Client: Which surface of the target does this binder cover?

Consultant: A largely hydrophobic, mostly helical patch on Stage VI sporulation protein F, from the Terrabacteria group. The binder is a nanobody. All structures and binding changes here are computed, with none measured at the bench.

Client: These are the sequences, numbered sequentially rather than by an antibody scheme.

Target: MNLNKVMNFISENNIQPDAVFALVEKVRYMDLNDEASIRQVIKDVSVLAGKNLDKAEENKLVRDIMTNGVNENIFNSFNKK

Starting nanobody: QVQLQESGGGLVQAGGSLRLSCAASGRTDGRLLMGWFRQAPGTEREFVAAIFVMDESAYYADSVKGRFTISIDKAKNTVYLQMNSLKPEDTAVYYCAAVRLEEGRLLRTYWGQGTQVTVSS

Folding the sequences together gives this model.
């Protein structure tokens, strides 16, 4: 799930749809074994949202992405703040 | 899996109008966003317009604001781009795109094959 949570994140942070297309396209080609690339995507979302994860939250999200691929949890991590 | 089929392209005189259609088929639940991009030869693909499926809010590139209108018919799973006051610089292949949340997992973009729009001066 959760399309509503993704919509809420986008709406609350005034994220423009061209940025969504760009981010999703970037993620399409990302190497899930490349931790630096994963951290850059998390940083890109952080910049779009104007929000930060602390290091522990970031590390947890990195491990989730390396294991399960990019999913809605990247957005959920920012929405909980 | 989403398949996107564009139609409505063609040749038109400057100042004229065209309406593009993009029909979506396959797994059409979970669609977040649909939109249009365009690419002229020797250029990068550029954003034209998009609509969020759930609330139908629309967004436009500055170069098309006031001339183009995006809309959606959810019952037909079809997105439209009404293009008015066309200019030669609007000449491009127009691509439909959709972002879908796949089974609570990866957001993914799907692309159509493109439809040519040519605006003669």
């Amino acid at each position: 799930m959760n399309l509503n949570k993704v919509m809420n994140f986008i709406s609350e942070n005034n994220i423009q749809p061209d940025a969504v297309f760009a981010l999703v396209e970037k993620v399409r080609y990302m190497d899930l074994n490349d931790e630096a690339s994963i951290r850059q995507v998390i940083k890109d979302v952080s910049v779009l949202a104007g929000k930060n994860l602390d290091k522990a939250e970031e590390n947890k999200l990195v491990r989730d992405i390396m294991t399960n691929g990019v999913n809605e949890n990247i957005f959920n991590s920012f929405n909980k703040k | 899996q989403v398949q996107l089929q564009e139609s409505g392209g063609g040749l038109v005189q400057a100042g004229g109008s065209l309406r593009l259609s993009c029909a979506a088929s396959g797994r059409t639940d979970g669609r977040l966003l649909m939109g249009w991009f365009r690419q002229a030869p020797g250029t990068e693909r550029e954003f034209v317009a998009a609509i969020f499926v759930m609330d139908e809010s629309a967004y436009y590139a500055d170069s098309v604001k006031g001339r183009f209108t995006i809309s959606i018919d959810k019952a037909k799973n079809t997105v439209y781009l009404q293009m008015n006051s066309l200019k030669p610089e609007d000449t491009a292949v127009y691509y439909c795109a959709a972002v879908r949340l796949e089974e609570g997992r990866l957001l993914r973009t799907y692309w159509g094959q493109g439809t040519q729009v040519t605006v003669s001066s």

With this nanobody as the reference, what does Phe52Ile do?

Consultant: Predicted binding is reduced. The binder's Phe52, in CDR2, lies against target Met7, Ile10 and Pro17. The mutant cannot be placed reliably, but a smaller, branched side chain probably spans that patch less well.

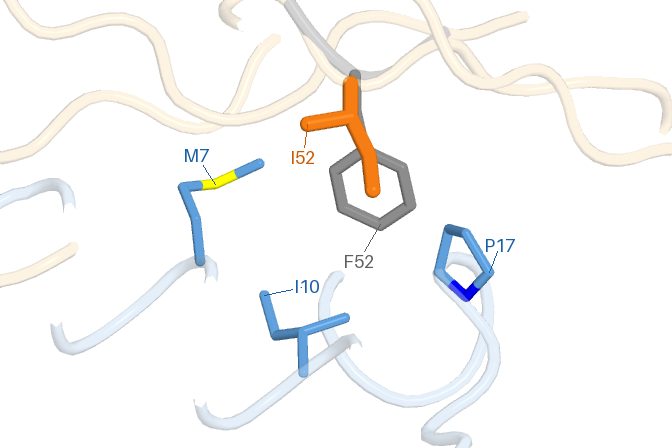
Phe52Ile beside target Met7, Ile10 and Pro17, with the old side chain gray, the new one orange and target residues blue. Only one of the repeated predictions is pictured each time, with dashes for its possible hydrogen bonds; the discussion ignores those that don't recur across predictions.

Client: And Ala97Met, in CDR3?

Consultant: Predicted affinity falls sharply. The binder's Ala97 touches target Phe21. The mutant's position is uncertain, though methionine may simply be too long to fit beside that ring.

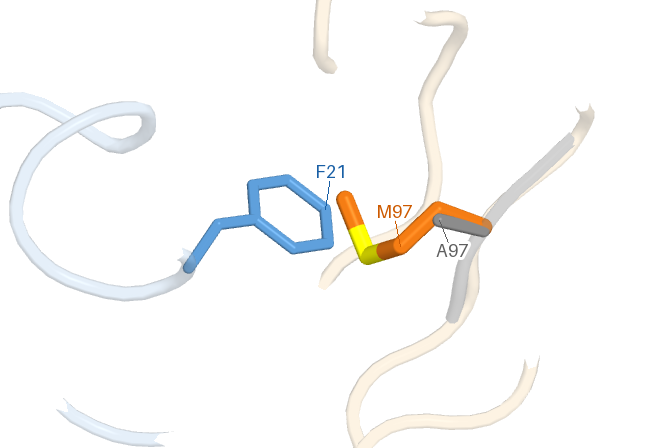
Ala97Met laid onto the reference pose, near target Phe21.

Client: What about Leu106Ile, further along CDR3?

Consultant: It is a much poorer predicted binder. Leu106 rests on target Val70, and no dependable pose emerges with isoleucine. The two side chains are equally large, so shape may matter, but the contacts don't settle it.

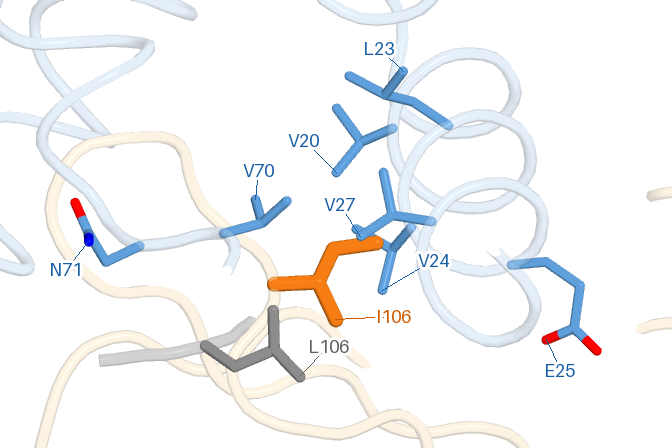
Leu106Ile laid onto the reference pose, with target Val24, Val70 and Asn71.

Client: How does Ala50Phe fare?

Consultant: It is computed to be strongly unfavorable. Ala50, in CDR2, meets target Pro17. The mutant has no trustworthy placement, and I suspect the ring crowds that proline.

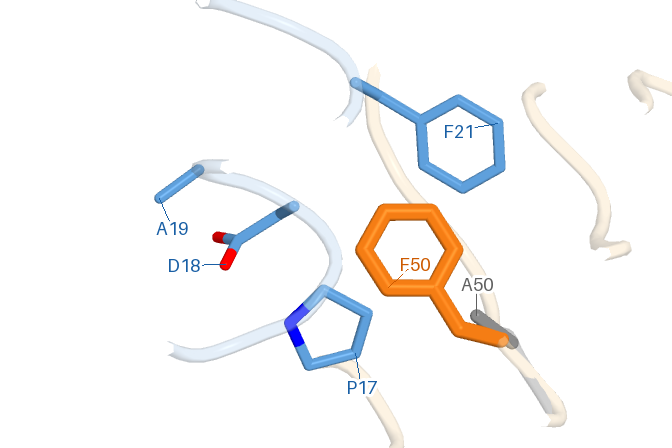
Ala50Phe laid onto the reference pose, near target Pro17, Asp18 and Phe21.

Client: And Ala50Leu?

Consultant: Predicted binding is much weaker, again with an unresolved pose. Both substitutions add bulk, which suggests there is little room opposite target Pro17.

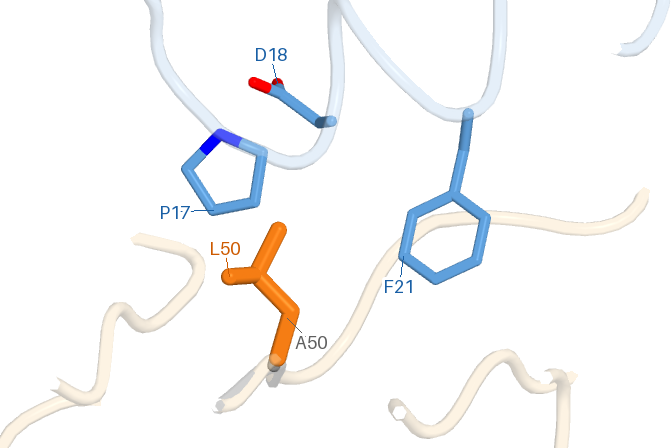
Ala50Leu laid onto the reference pose, near target Pro17, Asp18 and Phe21.

Client: What happens with Phe52Tyr and Leu106Ile together?

Consultant: Predicted affinity falls steeply. The original residues cover target Met7, Ile10, Pro17 and Val70, while the mutant's contacts are uncertain. Leu106Ile is already costly alone, so this says little about tyrosine.

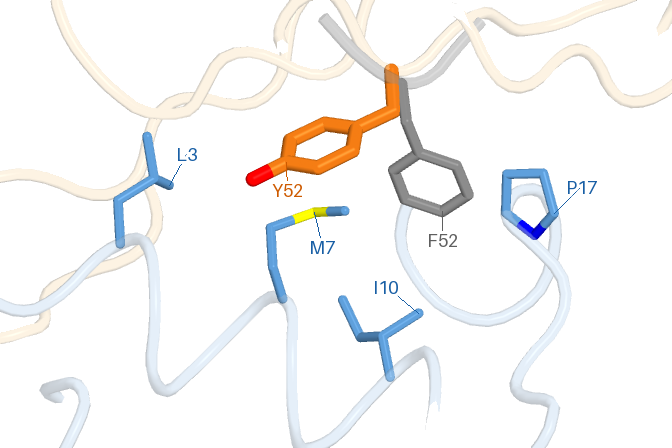
Phe52Tyr in the double mutant, laid onto the reference pose near target Met7, Ile10 and Pro17.

Client: What about Thr109Asn, in CDR3?

Consultant: Predicted binding is weaker. Thr109 touches target Phe21. No clear arrangement emerges for the mutant, but asparagine lacks threonine's methyl group and may suit the ring less. The starting nanobody remains the reference.

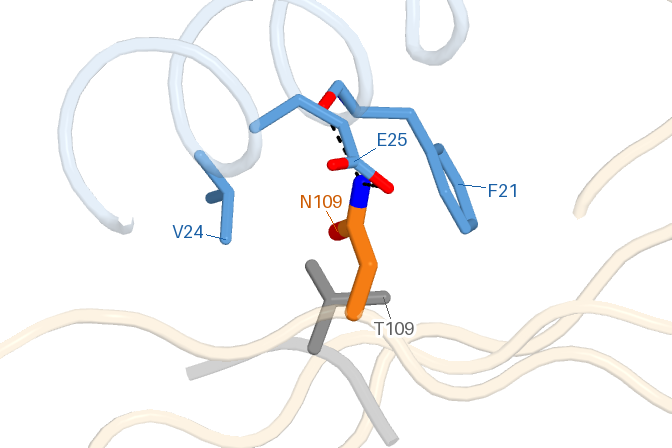
Thr109Asn near target Phe21, Val24 and Glu25.

Client: And Phe52Tyr with Leu106Pro?

Consultant: Predicted binding is improved, and this mutant becomes the reference. Tyr52 keeps the contacts with target Met7, Ile10 and Pro17 and adds a hydrogen bond to the backbone of Ile15. Pro106 only grazes target Asn68, Val70 and Asn71. Elsewhere, the backbone of binder Gly104 gains a hydrogen bond to target Glu72, while binder Trp111 loses one to Glu25.

Tyrosine offers a hydroxyl without giving up the ring, and proline may stiffen CDR3 in a useful shape. Since they arrive together, neither can take the credit alone.

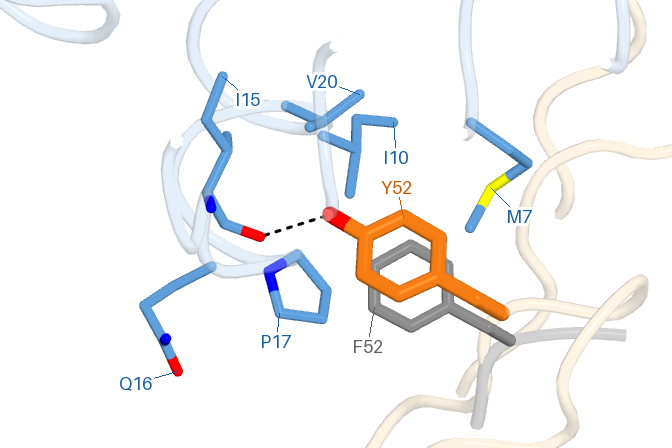
Phe52Tyr in the double mutant, with target Met7, Ile10, Ile15 and Pro17.

Client: From there, what do Gly104Lys and Thr109Glu do?

Consultant: The pair is computed to be highly unfavorable. Lys104 loses the hydrogen bond to target Glu72 and merely brushes Asn68. Glu109 leaves target Phe21 for Val24 and Glu25, bringing two negative charges close together. Binder Leu32 also loses target Val6 and Ile10. Charge repulsion and a disturbed loop are both plausible causes.

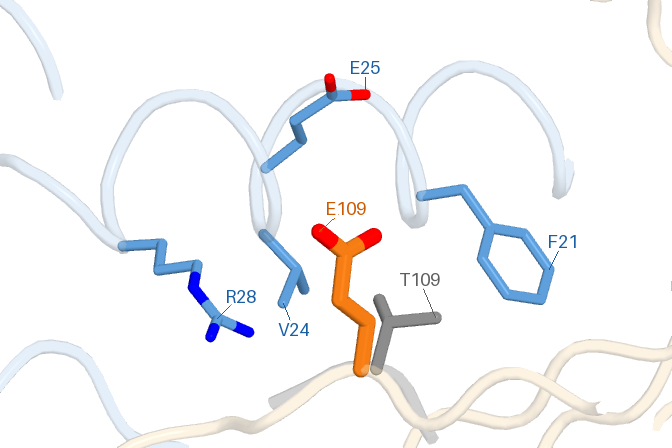
Thr109Glu in the double mutant, near target Phe21, Val24, Glu25 and Arg28.

Client: How about Leu33Asp with Tyr52Phe?

Consultant: Predicted binding is greatly reduced, and the pose becomes unreliable. Leu33, in CDR1, sits against target Pro17, Val20 and Phe21, where burying a charge should be costly. Phenylalanine at 52 also lacks the hydroxyl for bonding to target Ile15. Their shares of the loss can't be separated.

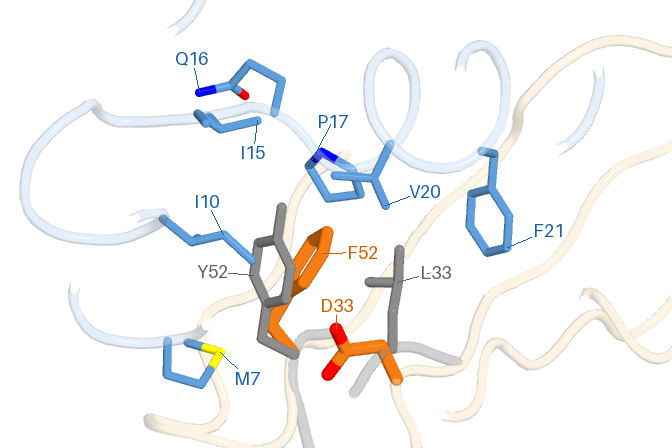
Leu33Asp and Tyr52Phe laid onto the reference pose, with target Ile15, Pro17, Val20 and Phe21.

Client: And Val99Ile, in CDR3?

Consultant: Predicted affinity rises, making this the new reference. In the previous one, Val99 reaches only target Phe21, whereas Ile99 reaches Val20, Phe21 and Val24. One extra carbon seems to fill this hydrophobic patch more fully while keeping the branched shape.

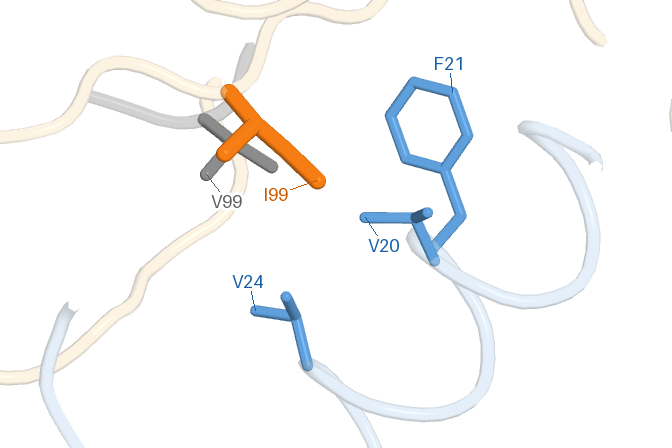
Val99Ile beside target Val20, Phe21 and Val24.

Client: What about Tyr52Asn with Thr109Leu?

Consultant: Predicted binding is far weaker. In this reference, Tyr52 contacts target Ile10, Ser11 and Pro17 and bonds to the Ile15 backbone, but Asn52 touches only Met7. Leu109 keeps target Phe21 and adds Glu25. The lost ring contacts look the likelier cause, though this mutant alone can't show that.

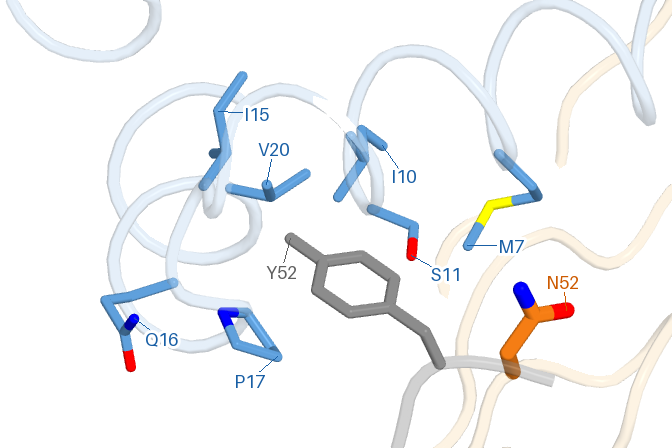
Tyr52Asn in the double mutant, with target Met7, Ile10, Ser11, Ile15 and Pro17.

Client: How does Gly30Asn, in CDR1, compare?

Consultant: It is a far poorer predicted binder. Gly30 scarcely meets target Met7, and Asn30 has no consistent contact with the target. That doesn't explain so large a loss, though the loop may need glycine's backbone freedom.

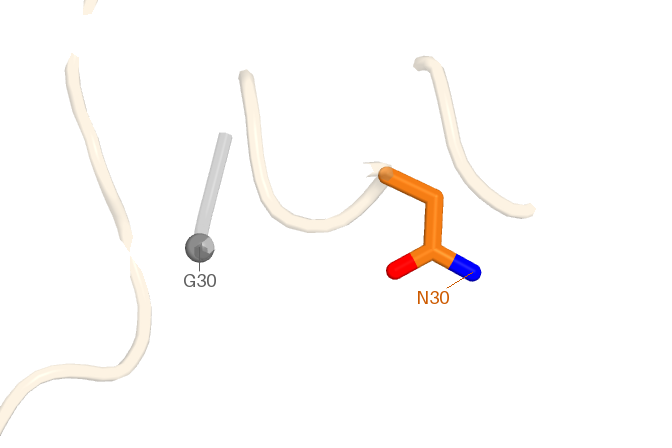
Gly30Asn, with the reference binder laid onto the new pose and no target residue near enough to draw.

Client: And Tyr52Asn by itself?

Consultant: Predicted affinity falls markedly. Asn52 again reaches only target Met7, giving up tyrosine's contacts and its bond to Ile15. Binder Leu32, Met54 and Tyr59 lose contact with target Ile10, Met7 and Gln16, respectively, although binder Thr109 gains a hydrogen bond to Glu25. This isolates position 52, and suggests the ring also helps seat its neighbors.

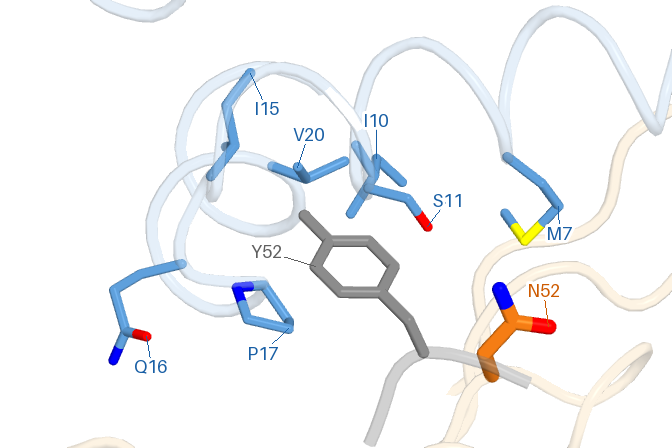
Tyr52Asn with target Met7, Ile10, Ser11, Ile15 and Pro17.

Client: What about Arg31Ser together with Tyr52Asn?

Consultant: Predicted binding is heavily reduced. In CDR1, Arg31 skims target Met7, and Ser31 skims Leu3 and Met7, so little changes there. Asn52 gives up the same contacts as before, which is probably enough to account for the loss.

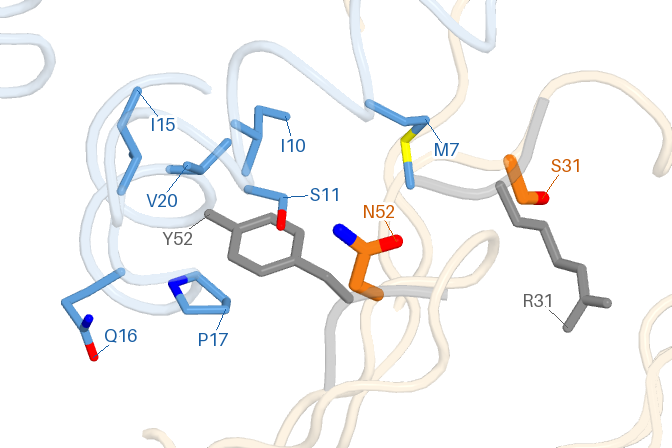
Tyr52Asn in the mutant also carrying Arg31Ser, with target Met7, Ile10, Ile15 and Pro17.

Client: And Arg105Gly with Thr109Leu?

Consultant: That combination is computed to be very unfavorable. Position 105, in CDR3, makes only glancing contact before and after, and Leu109 touches target Phe21 and Glu25. However, binder Gly104 loses its hydrogen bond to target Glu72, and binder Leu107 loses both its side-chain contact and its backbone hydrogen bond with Val70. Glycine may loosen the loop, or leucine may displace it.

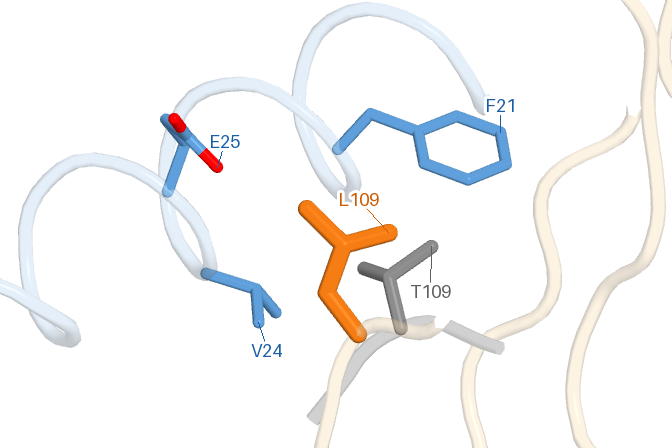
Thr109Leu in the double mutant, near target Phe21, Val24 and Glu25.

Client: Which design comes out best overall?

Consultant: The one carrying Phe52Tyr, Val99Ile and Leu106Pro. Its predicted binding is far stronger than the starting nanobody's, and its interface is modelled with confidence.

Final nanobody: QVQLQESGGGLVQAGGSLRLSCAASGRTDGRLLMGWFRQAPGTEREFVAAIYVMDESAYYADSVKGRFTISIDKAKNTVYLQMNSLKPEDTAVYYCAAIRLEEGRPLRTYWGQGTQVTVSS

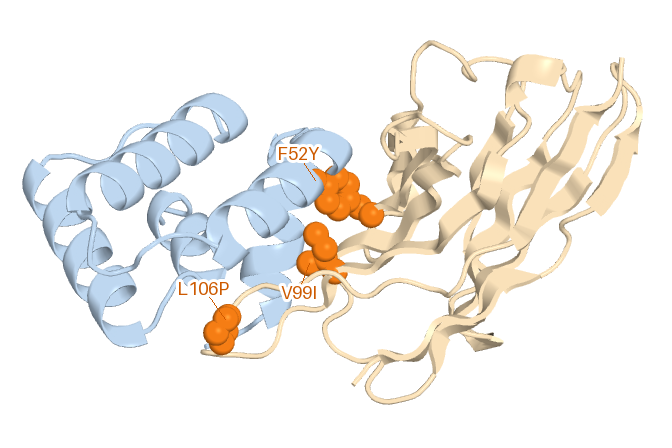
The final complex, with the target pale blue, the binder pale orange and side chains that differ from the start as orange spheres.

Client: So what does this target want from a binder?

Consultant: The predictions favor closely fitted hydrophobic side chains, supported by a few hydrogen bonds. Binder Leu33 and Ile99 cover the patch around target Val20 and Phe21, with Phe37, Ala97 and Thr109 also surrounding that ring. Binder Leu32 and Leu101 meet the target's first helix around Met7. Position 52 favors an aromatic ring, with tyrosine, in the company of Pro106, covering target Ile10 and Pro17 and bonding to the Ile15 backbone. In CDR3, the backbones of Gly104 and Leu107 hold target Glu72 and Val70.

The predictions also favor keeping alanine at binder positions 50 and 97, glycine at 30 and threonine at 109. They argue against isoleucine at 106, losing the ring at 52, and mutations that disturb the CDR3 hydrogen bonds. Acidic residues facing the hydrophobic patch or target Glu25 also look worth avoiding, though that evidence comes only from double mutants.